Student: The surface I want to cover is awkward. Tryptophans, a phenylalanine and leucines invite greasy contact, but arginines, aspartates and glutamines sit among them, and each buried charge or polar group needs a partner. The target is the ribonuclease VapC from Chloroflexota, and the binder is a 90-residue helical minibinder. Here are the two starting chains.

Target: MSGSGMAADNFLNGVIVLDTSVVLKWFLREGEAGREQALTLRQTYLEGRAQLLVPDLLLYEVANVLRYKQDWDASRVAQAIHSILALKLQIIPVSSALLQRAVKLAYKHDLAVYDASFVALAEENQAIFITADQKAARRLRELPHVRSLTGVIASD
Starting binder: MIKREIIKEGLKEIKKYLKELEKEYENKDDPISAFIVFAIIQITQLIDVILKMIDEDSSDEKIEKRLEILISQLEHLQSLLDEAEEKKKQ

Folding the sequences together gives this model.
């Protein structure tokens, strides 16, 4: 039976903020670690079981990472961004309040402001922040709303 | 009622077409073809979600939201198909 997918579904009845590291897995090759878990989150949103929230910064970060991938070109990067926009996700623009919270978090946890902005967005929306970045997950392990992508599946 | 039945039949026809289109691209190794196959799989999964919502008598609001996403994803697929045709000319 699909017990691993069931465990992910049990965590996903609310609002989720996805880290760039998770969204990137949608576009990487078959066999990429965590890709199935990342696609499960996308499916859970489509099924109406969870809402997905991302800062507008996400789009720039995805584009920048893909820009430097071997065998990627401007057209392929543009199509990936189009794919994200086609999901009609709730994309949250920067605000003074969000940035002030992000800056405080960045100093407290020794994070780049870019990374802290995702965490700040999750806090403002009482959302779960899911990351595939092990370094970020380790630095933020004390925050109950921060989850590792692999931990979401394994924590069944 | 009749509106939802028309939608269901249209979705089933789109799904049939997409399955045939997928066969055209599934064994090609280039990045655009891979993107087309990925897009088709995602659209097919969304169609199945909408069909299930109709069968479960979900609200019009929930179904309409997914139809908006479906239309957006079909537009993206068309963009990929247009790009694939442009590369054949070169």

Tutor: Keep one caution in mind: every structure and every verdict on binding here comes from computation, and none from an experiment. The binder faces the target with its second and third helices. We take the mutants in order, each against the current lead, which at first is the starting design.

Student: First, H76F/K87E. The binder's His76, on helix 3, hydrogen-bonds to the target's Gln79 and touches His82 and Ser83, while Lys87 only grazes Asp73. Does the binder become less sticky?

Tutor: Yes, much less sticky by prediction, so the starting design stays the lead. Neither new residue settles into a trustworthy position. Phenylalanine's side chain can't hydrogen-bond to Gln79, which may be part of the problem, though K87E could share the blame.

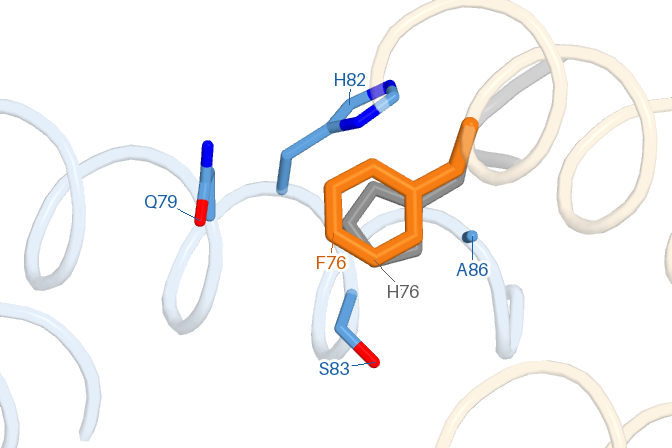
H76F, with the old side chain gray, the new one orange, and the target's Gln79, His82, Ser83 and Ala86 blue. Here and below, any dashes link polar atoms that lie close in one sampled model; the discussion ignores those that don't recur across predictions.

Student: Next is V49A/S72G. Val49, on helix 2, lies against the target's Glu47. Ser72, on helix 3, touches Ala86 and hydrogen-bonds to its backbone. Can I order this one without worrying about losing binding?

Tutor: No, binding likely drops, and the lead is unchanged. Ala49 touches Leu46 and Glu47, but Gly72 has no lasting contact, and the whole binder shifts on the target. Both swaps trim side chains, which may cost contact, but the shift hides which one matters.

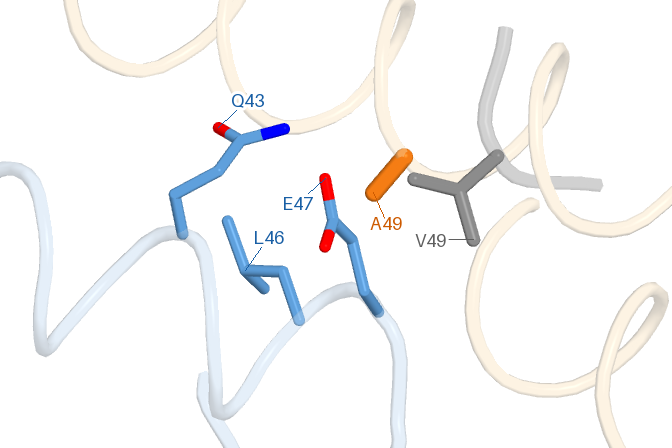
V49A, with the target's Gln43, Leu46 and Glu47.

Student: What about P31E/S72Q? Pro31, at the start of helix 2, rests on the target's Arg76, and Ser72 has the Ala86 contacts you described. Does this mutant bind more tightly than the current lead?

Tutor: No; predicted binding is far weaker, and the lead stays. The model can't place either new side chain reliably. A glutamate near Arg76 sounds reasonable on charge alone, so the contacts don't explain the result. Glutamine's extra bulk at 72 is one possible culprit.

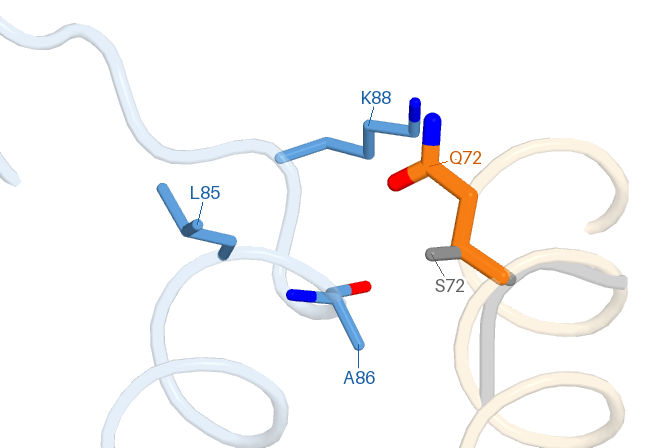
S72Q laid onto the earlier design's pose, with the target's Leu85, Ala86 and Lys88.

Student: Now F35A/K65R/S79G. Phe35, on helix 2, covers the target's Phe27, Gln79 and Ala80. On helix 3, Lys65 brushes Tyr45 and Lys88, and Ser79 hydrogen-bonds to Gln79. Does that compromise recognition?

Tutor: Yes, the prediction is that recognition is badly compromised, and the lead stands. No dependable placement emerges for the three new residues. Alanine is far smaller than phenylalanine, so lost greasy surface at 35 is a likely contributor, but the swaps can't be separated.

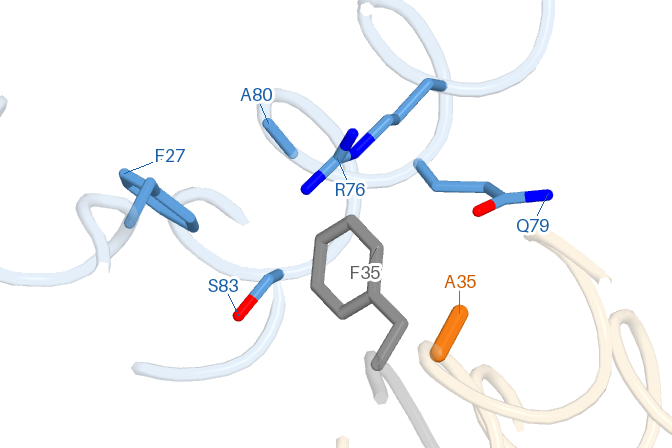
F35A, with the target's Phe27, Arg76, Gln79, Ala80 and Ser83.

Student: P31F/F35W/S72G changes the same face. Pro31 touches Arg76, Phe35 covers Phe27, Gln79 and Ala80, and Ser72 bonds to the backbone of Ala86. Improvement or regression?

Tutor: An improvement, by prediction, and this mutant becomes the current lead. Phe31 now reaches the target's Asp71, Trp72 and Arg76, while Trp35 covers Trp72, Arg76, Gln79 and Ala80. Gly72 just grazes His82 and Ala86. Elsewhere, the binder's Glu83 gains a salt bridge with Arg76. The larger aromatic surface probably helps, but the three swaps share the credit.

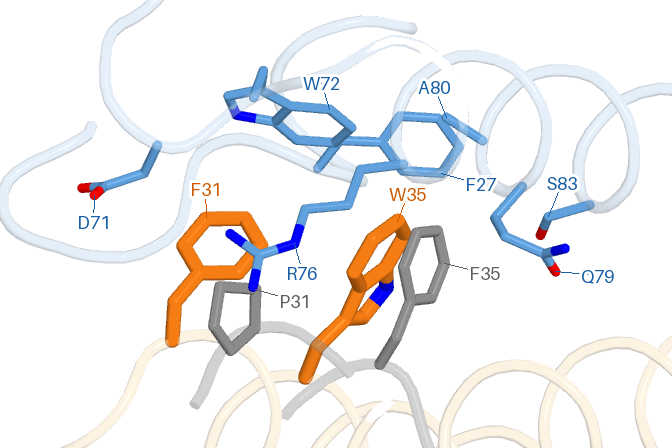
P31F and F35W, with the target's Phe27, Asp71, Trp72, Arg76, Gln79, Ala80 and Ser83.

Student: From that lead, try F31L/S79D. Phe31 touches Asp71, Trp72 and Arg76, and Ser79 now only skims Gln79. Is the mutant less sticky?

Tutor: Yes, far less sticky in the predictions, so the lead holds. Leu31 keeps Asp71 and Arg76 but loses Trp72, and Asp79 makes only slight contact with Gln79 and His82. Leucine has no aromatic ring to offer Trp72, which may matter, though S79D might also hurt.

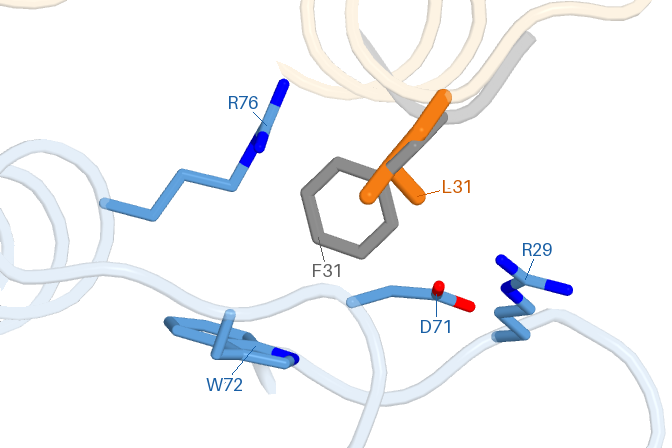
F31L, with the target's Arg29, Asp71, Trp72 and Arg76.

Student: And F31Q/A34F/H76Q? Phe31 has those same three contacts, Ala34 grazes the target's Arg29, and His76 bonds to Gln79 and also touches Ser83. Is it safe to order?

Tutor: No, binding is expected to drop sharply, and the lead stays. Gln31 hydrogen-bonds to the backbone of Asp71, Phe34 covers Arg29, and Gln76 keeps its bond to Gln79. Yet the binder's Phe38 loses Arg35 and Leu39. A polar side chain at 31 gives up aromatic surface, a plausible but unproven cause.

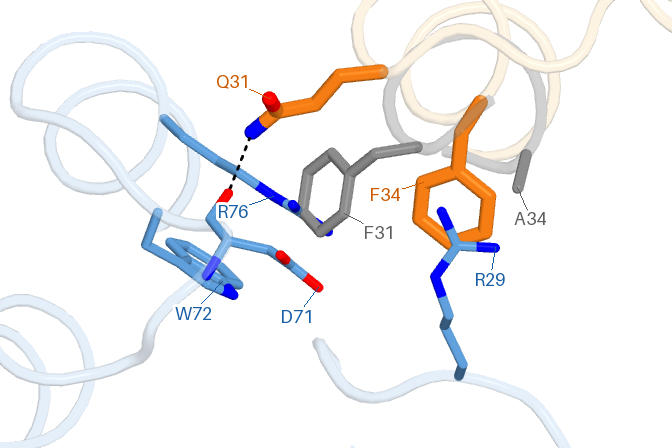
F31Q and A34F, with the target's Arg29, Asp71, Trp72 and Arg76.

Student: F31V/F38E/E68K moves toward charge. Phe31 is as before, Phe38 on helix 2 touches the target's Trp26, Arg35 and Leu39, and Glu68 on helix 3 grazes Lys88. Does it bind more tightly than the lead?

Tutor: No; it is predicted to bind far more weakly, and the lead is kept. Glu38 does form salt bridges with Arg29 and Arg35, but Val31 merely brushes Arg76, and Lys68 still just grazes Lys88. The new charge pairs probably don't repay the lost greasy contact.

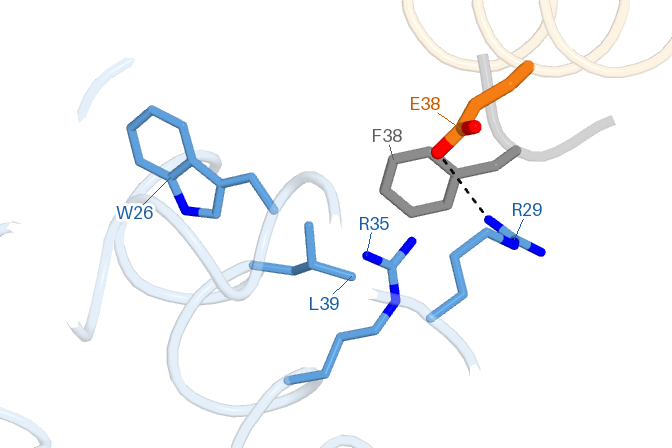
F38E, with the target's Trp26, Arg29, Arg35 and Leu39.

Student: Then F38N/R66D. Phe38 has the contacts I just listed, and Arg66 on helix 3 hydrogen-bonds to the backbone of the target's Tyr45 and Leu46. Does recognition suffer?

Tutor: Yes, severely, according to the model, so the lead remains. Asn38 bonds to Arg35 and to the backbone of Trp26, while Asp66 barely meets Leu46. Aspartate is shorter than arginine and carries the opposite charge, so losing the Arg66 bonds may weigh heavily, alongside the loss of Phe38.

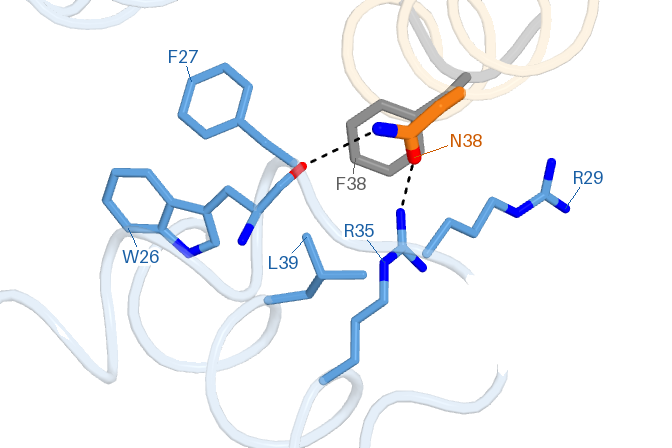
F38N, with the target's Trp26, Phe27, Arg29, Arg35 and Leu39.

Student: L21I/S79A looks gentle. Leu21 is on helix 1 with no lasting target contact, and Ser79 grazes Gln79. Improvement or regression?

Tutor: An improvement, as computed, and it takes over as the current lead. Ala79 now sits against Gln79, and Ile21 still touches nothing on the target. A small, apolar side chain may suit position 79, but L21I came along too, so the credit is unresolved.

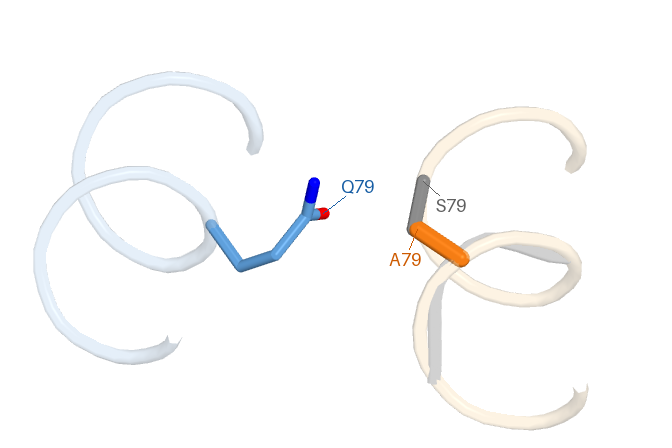
S79A, with the target's Gln79.

Student: Now Q45F/R66Q. Gln45, on helix 2, skims the target's Gln43, and Arg66 holds the backbone of Tyr45 and Leu46. Does the binder get less sticky?

Tutor: Yes, it is predicted to be less sticky, and the lead stays. Phe45 gains contact with Gln43, Leu46 and Glu47, but Gln66 bonds only to the backbone of Leu46. Phe38 also loses Trp26 and Arg35. Glutamine is shorter than arginine, which may explain the missing bond at 66.

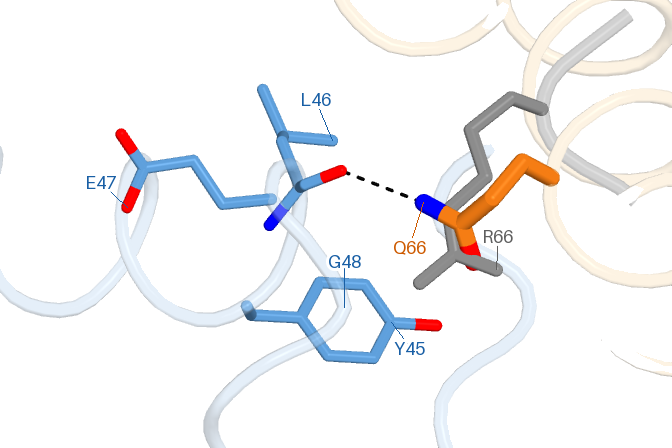
R66Q, with the target's Tyr45, Leu46, Glu47 and Gly48.

Student: F31E/W35L/M53K is bolder. Phe31 touches Arg29, Asp71, Trp72 and Arg76, Trp35 covers Trp72, Arg76, Gln79 and Ala80, and Met53 near the end of helix 2 grazes Leu46 and Glu47. Can I order it without worry?

Tutor: No, a large loss of binding is predicted, and the lead is retained. Glu31 hydrogen-bonds to Trp72, Leu35 keeps only Trp72 and Arg76, and Lys53 gains a bond to the backbone of Glu47. Losing two aromatic side chains probably outweighs that gain.

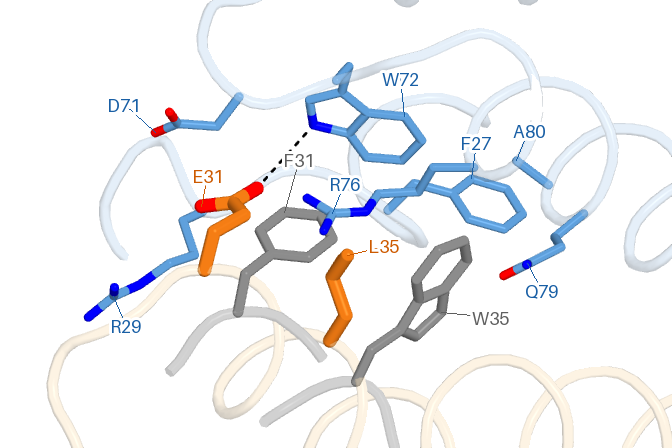
F31E and W35L, with the target's Phe27, Arg29, Asp71, Trp72, Arg76, Gln79 and Ala80.

Student: In H76E/E83L, His76 starts with its Gln79 bond and Ser83 contact. Glu83, also on helix 3, pairs with Arg76 despite having Asp73 nearby. Is the mutant a tighter binder than the lead?

Tutor: No; the prediction is much weaker binding, with no change of lead. Glu76 bonds to Ser83 but loses Gln79, and Leu83 only brushes Ser75 and Gln79. Leucine has no charge to pair with Arg76, a likely cost, though H76E may add its own.

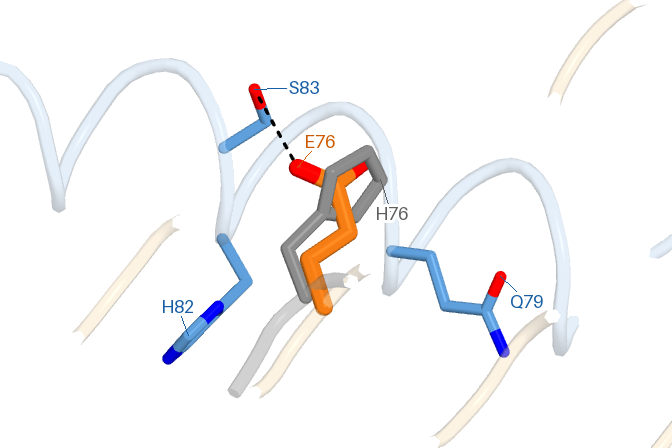
H76E, with the target's Gln79, His82 and Ser83.

Student: F31D/W35F/F38D touches three aromatics at once: Phe31 and Trp35 with the contacts I gave, and Phe38 against Trp26, Arg35 and Leu39. Does it compromise recognition?

Tutor: Yes, the model expects a severe loss, so the lead stands. Asp31 ends up near Asp71, like charge beside like. Phe35 keeps Trp72 and Arg76 but not Gln79 or Ala80, and Asp38 forms salt bridges with Arg29 and Arg35. Giving up aromatic surface is again the likeliest cost, shared among the swaps.

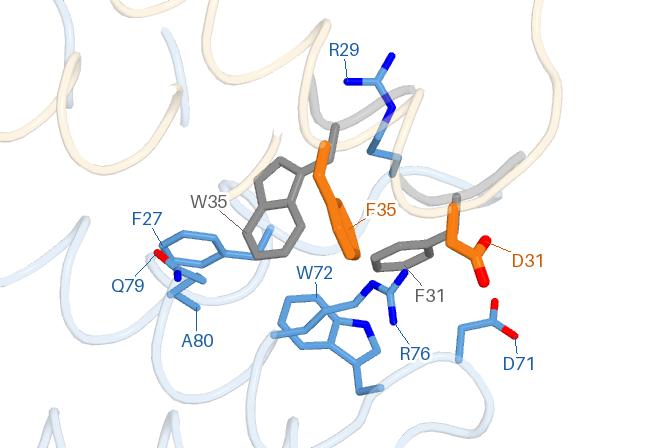
F31D and W35F, with the target's Phe27, Arg29, Asp71, Trp72, Arg76, Gln79 and Ala80.

Student: H76E/K87E returns to helix 3. His76 bonds to Gln79 and touches Ser83, while Lys87 has no lasting contact in this lead. Improvement or regression?

Tutor: A regression, by prediction, and the lead is unchanged. Glu87 forms a salt bridge with Arg76, and Glu76 bonds to Ser83, but the Gln79 bond is gone. The binder's Gln73 also loses its bonds to Ser83. The lost Gln79 contact may be what hurts.

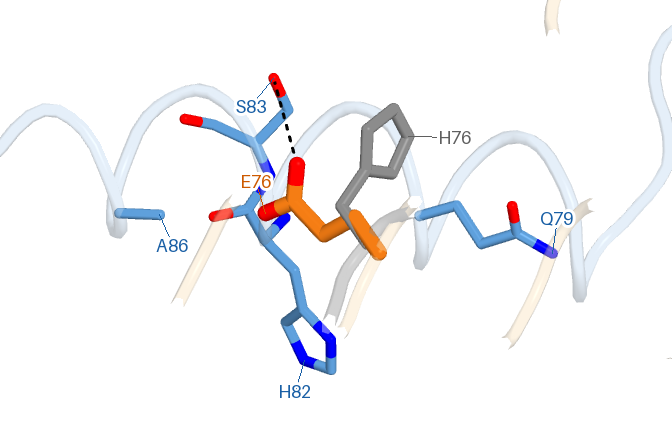
H76E, with the target's Gln79, His82, Ser83 and Ala86.

Student: Last, Q45F/K87E. Gln45 skims Gln43, and Lys87 touches nothing steadily. More sticky or less?

Tutor: Stickier, in the predictions, so this mutant becomes the lead. Phe45 covers Gln43, Leu46 and Glu47, and Glu87 pairs with Arg76. Added greasy surface and an opposite charge both fit the gain, but their shares are unknown. Each swap appeared earlier in a weaker mutant, so their partners there, R66Q and H76E, look like the more probable liabilities.

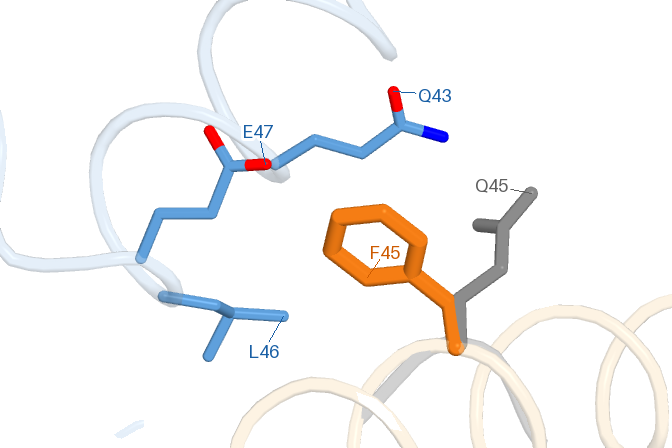
Q45F, with the target's Gln43, Leu46 and Glu47.

Student: So that is the best design overall?

Tutor: Yes, and it is predicted to bind far better than the starting design. It carries L21I, P31F, F35W, Q45F, S72G, S79A and K87E.

Final binder: MIKREIIKEGLKEIKKYLKEIEKEYENKDDFISAWIVFAIIQITFLIDVILKMIDEDSSDEKIEKRLEILIGQLEHLQALLDEAEEEKKQ

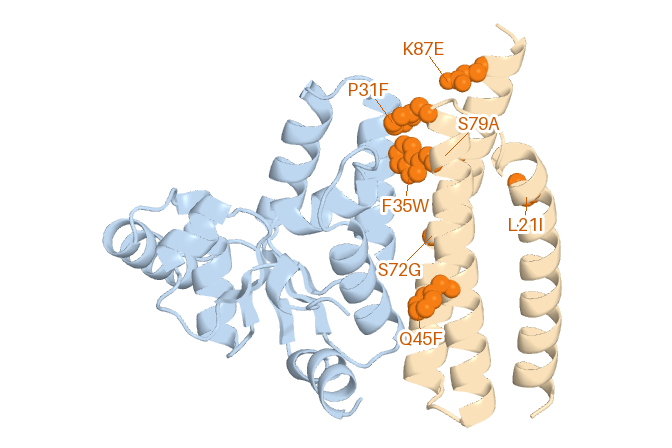
The whole final complex, target pale blue and binder pale orange, with side chains that differ from the start shown as orange spheres.

Student: What does this target want from a binder, then?

Tutor: The predictions favor an aromatic stripe along helix 2: Phe31 and Trp35 over Trp72 and Arg76, Phe38 by Arg35 and Leu39, and Phe45 by Leu46. Every smaller, polar or acidic replacement tried for the aromatics at 31, 35 or 38 sits in a weaker mutant, always with other swaps. Even salt bridges from position 38 don't rescue binding.

On helix 3, they favor keeping Arg66 for the backbone of Tyr45 and Leu46, and His76 for Gln79. Glutamates at 83 and 87 suit Arg76. Small residues look best at 72 and 79: glycine at 72 appears in one weaker mutant and in the final design, while glutamine at 72 and aspartate at 79 appear only in much weaker ones. Avoid trading aromatic cover for charge, or removing Arg66, but hold these lessons loosely, because no swap was tested alone.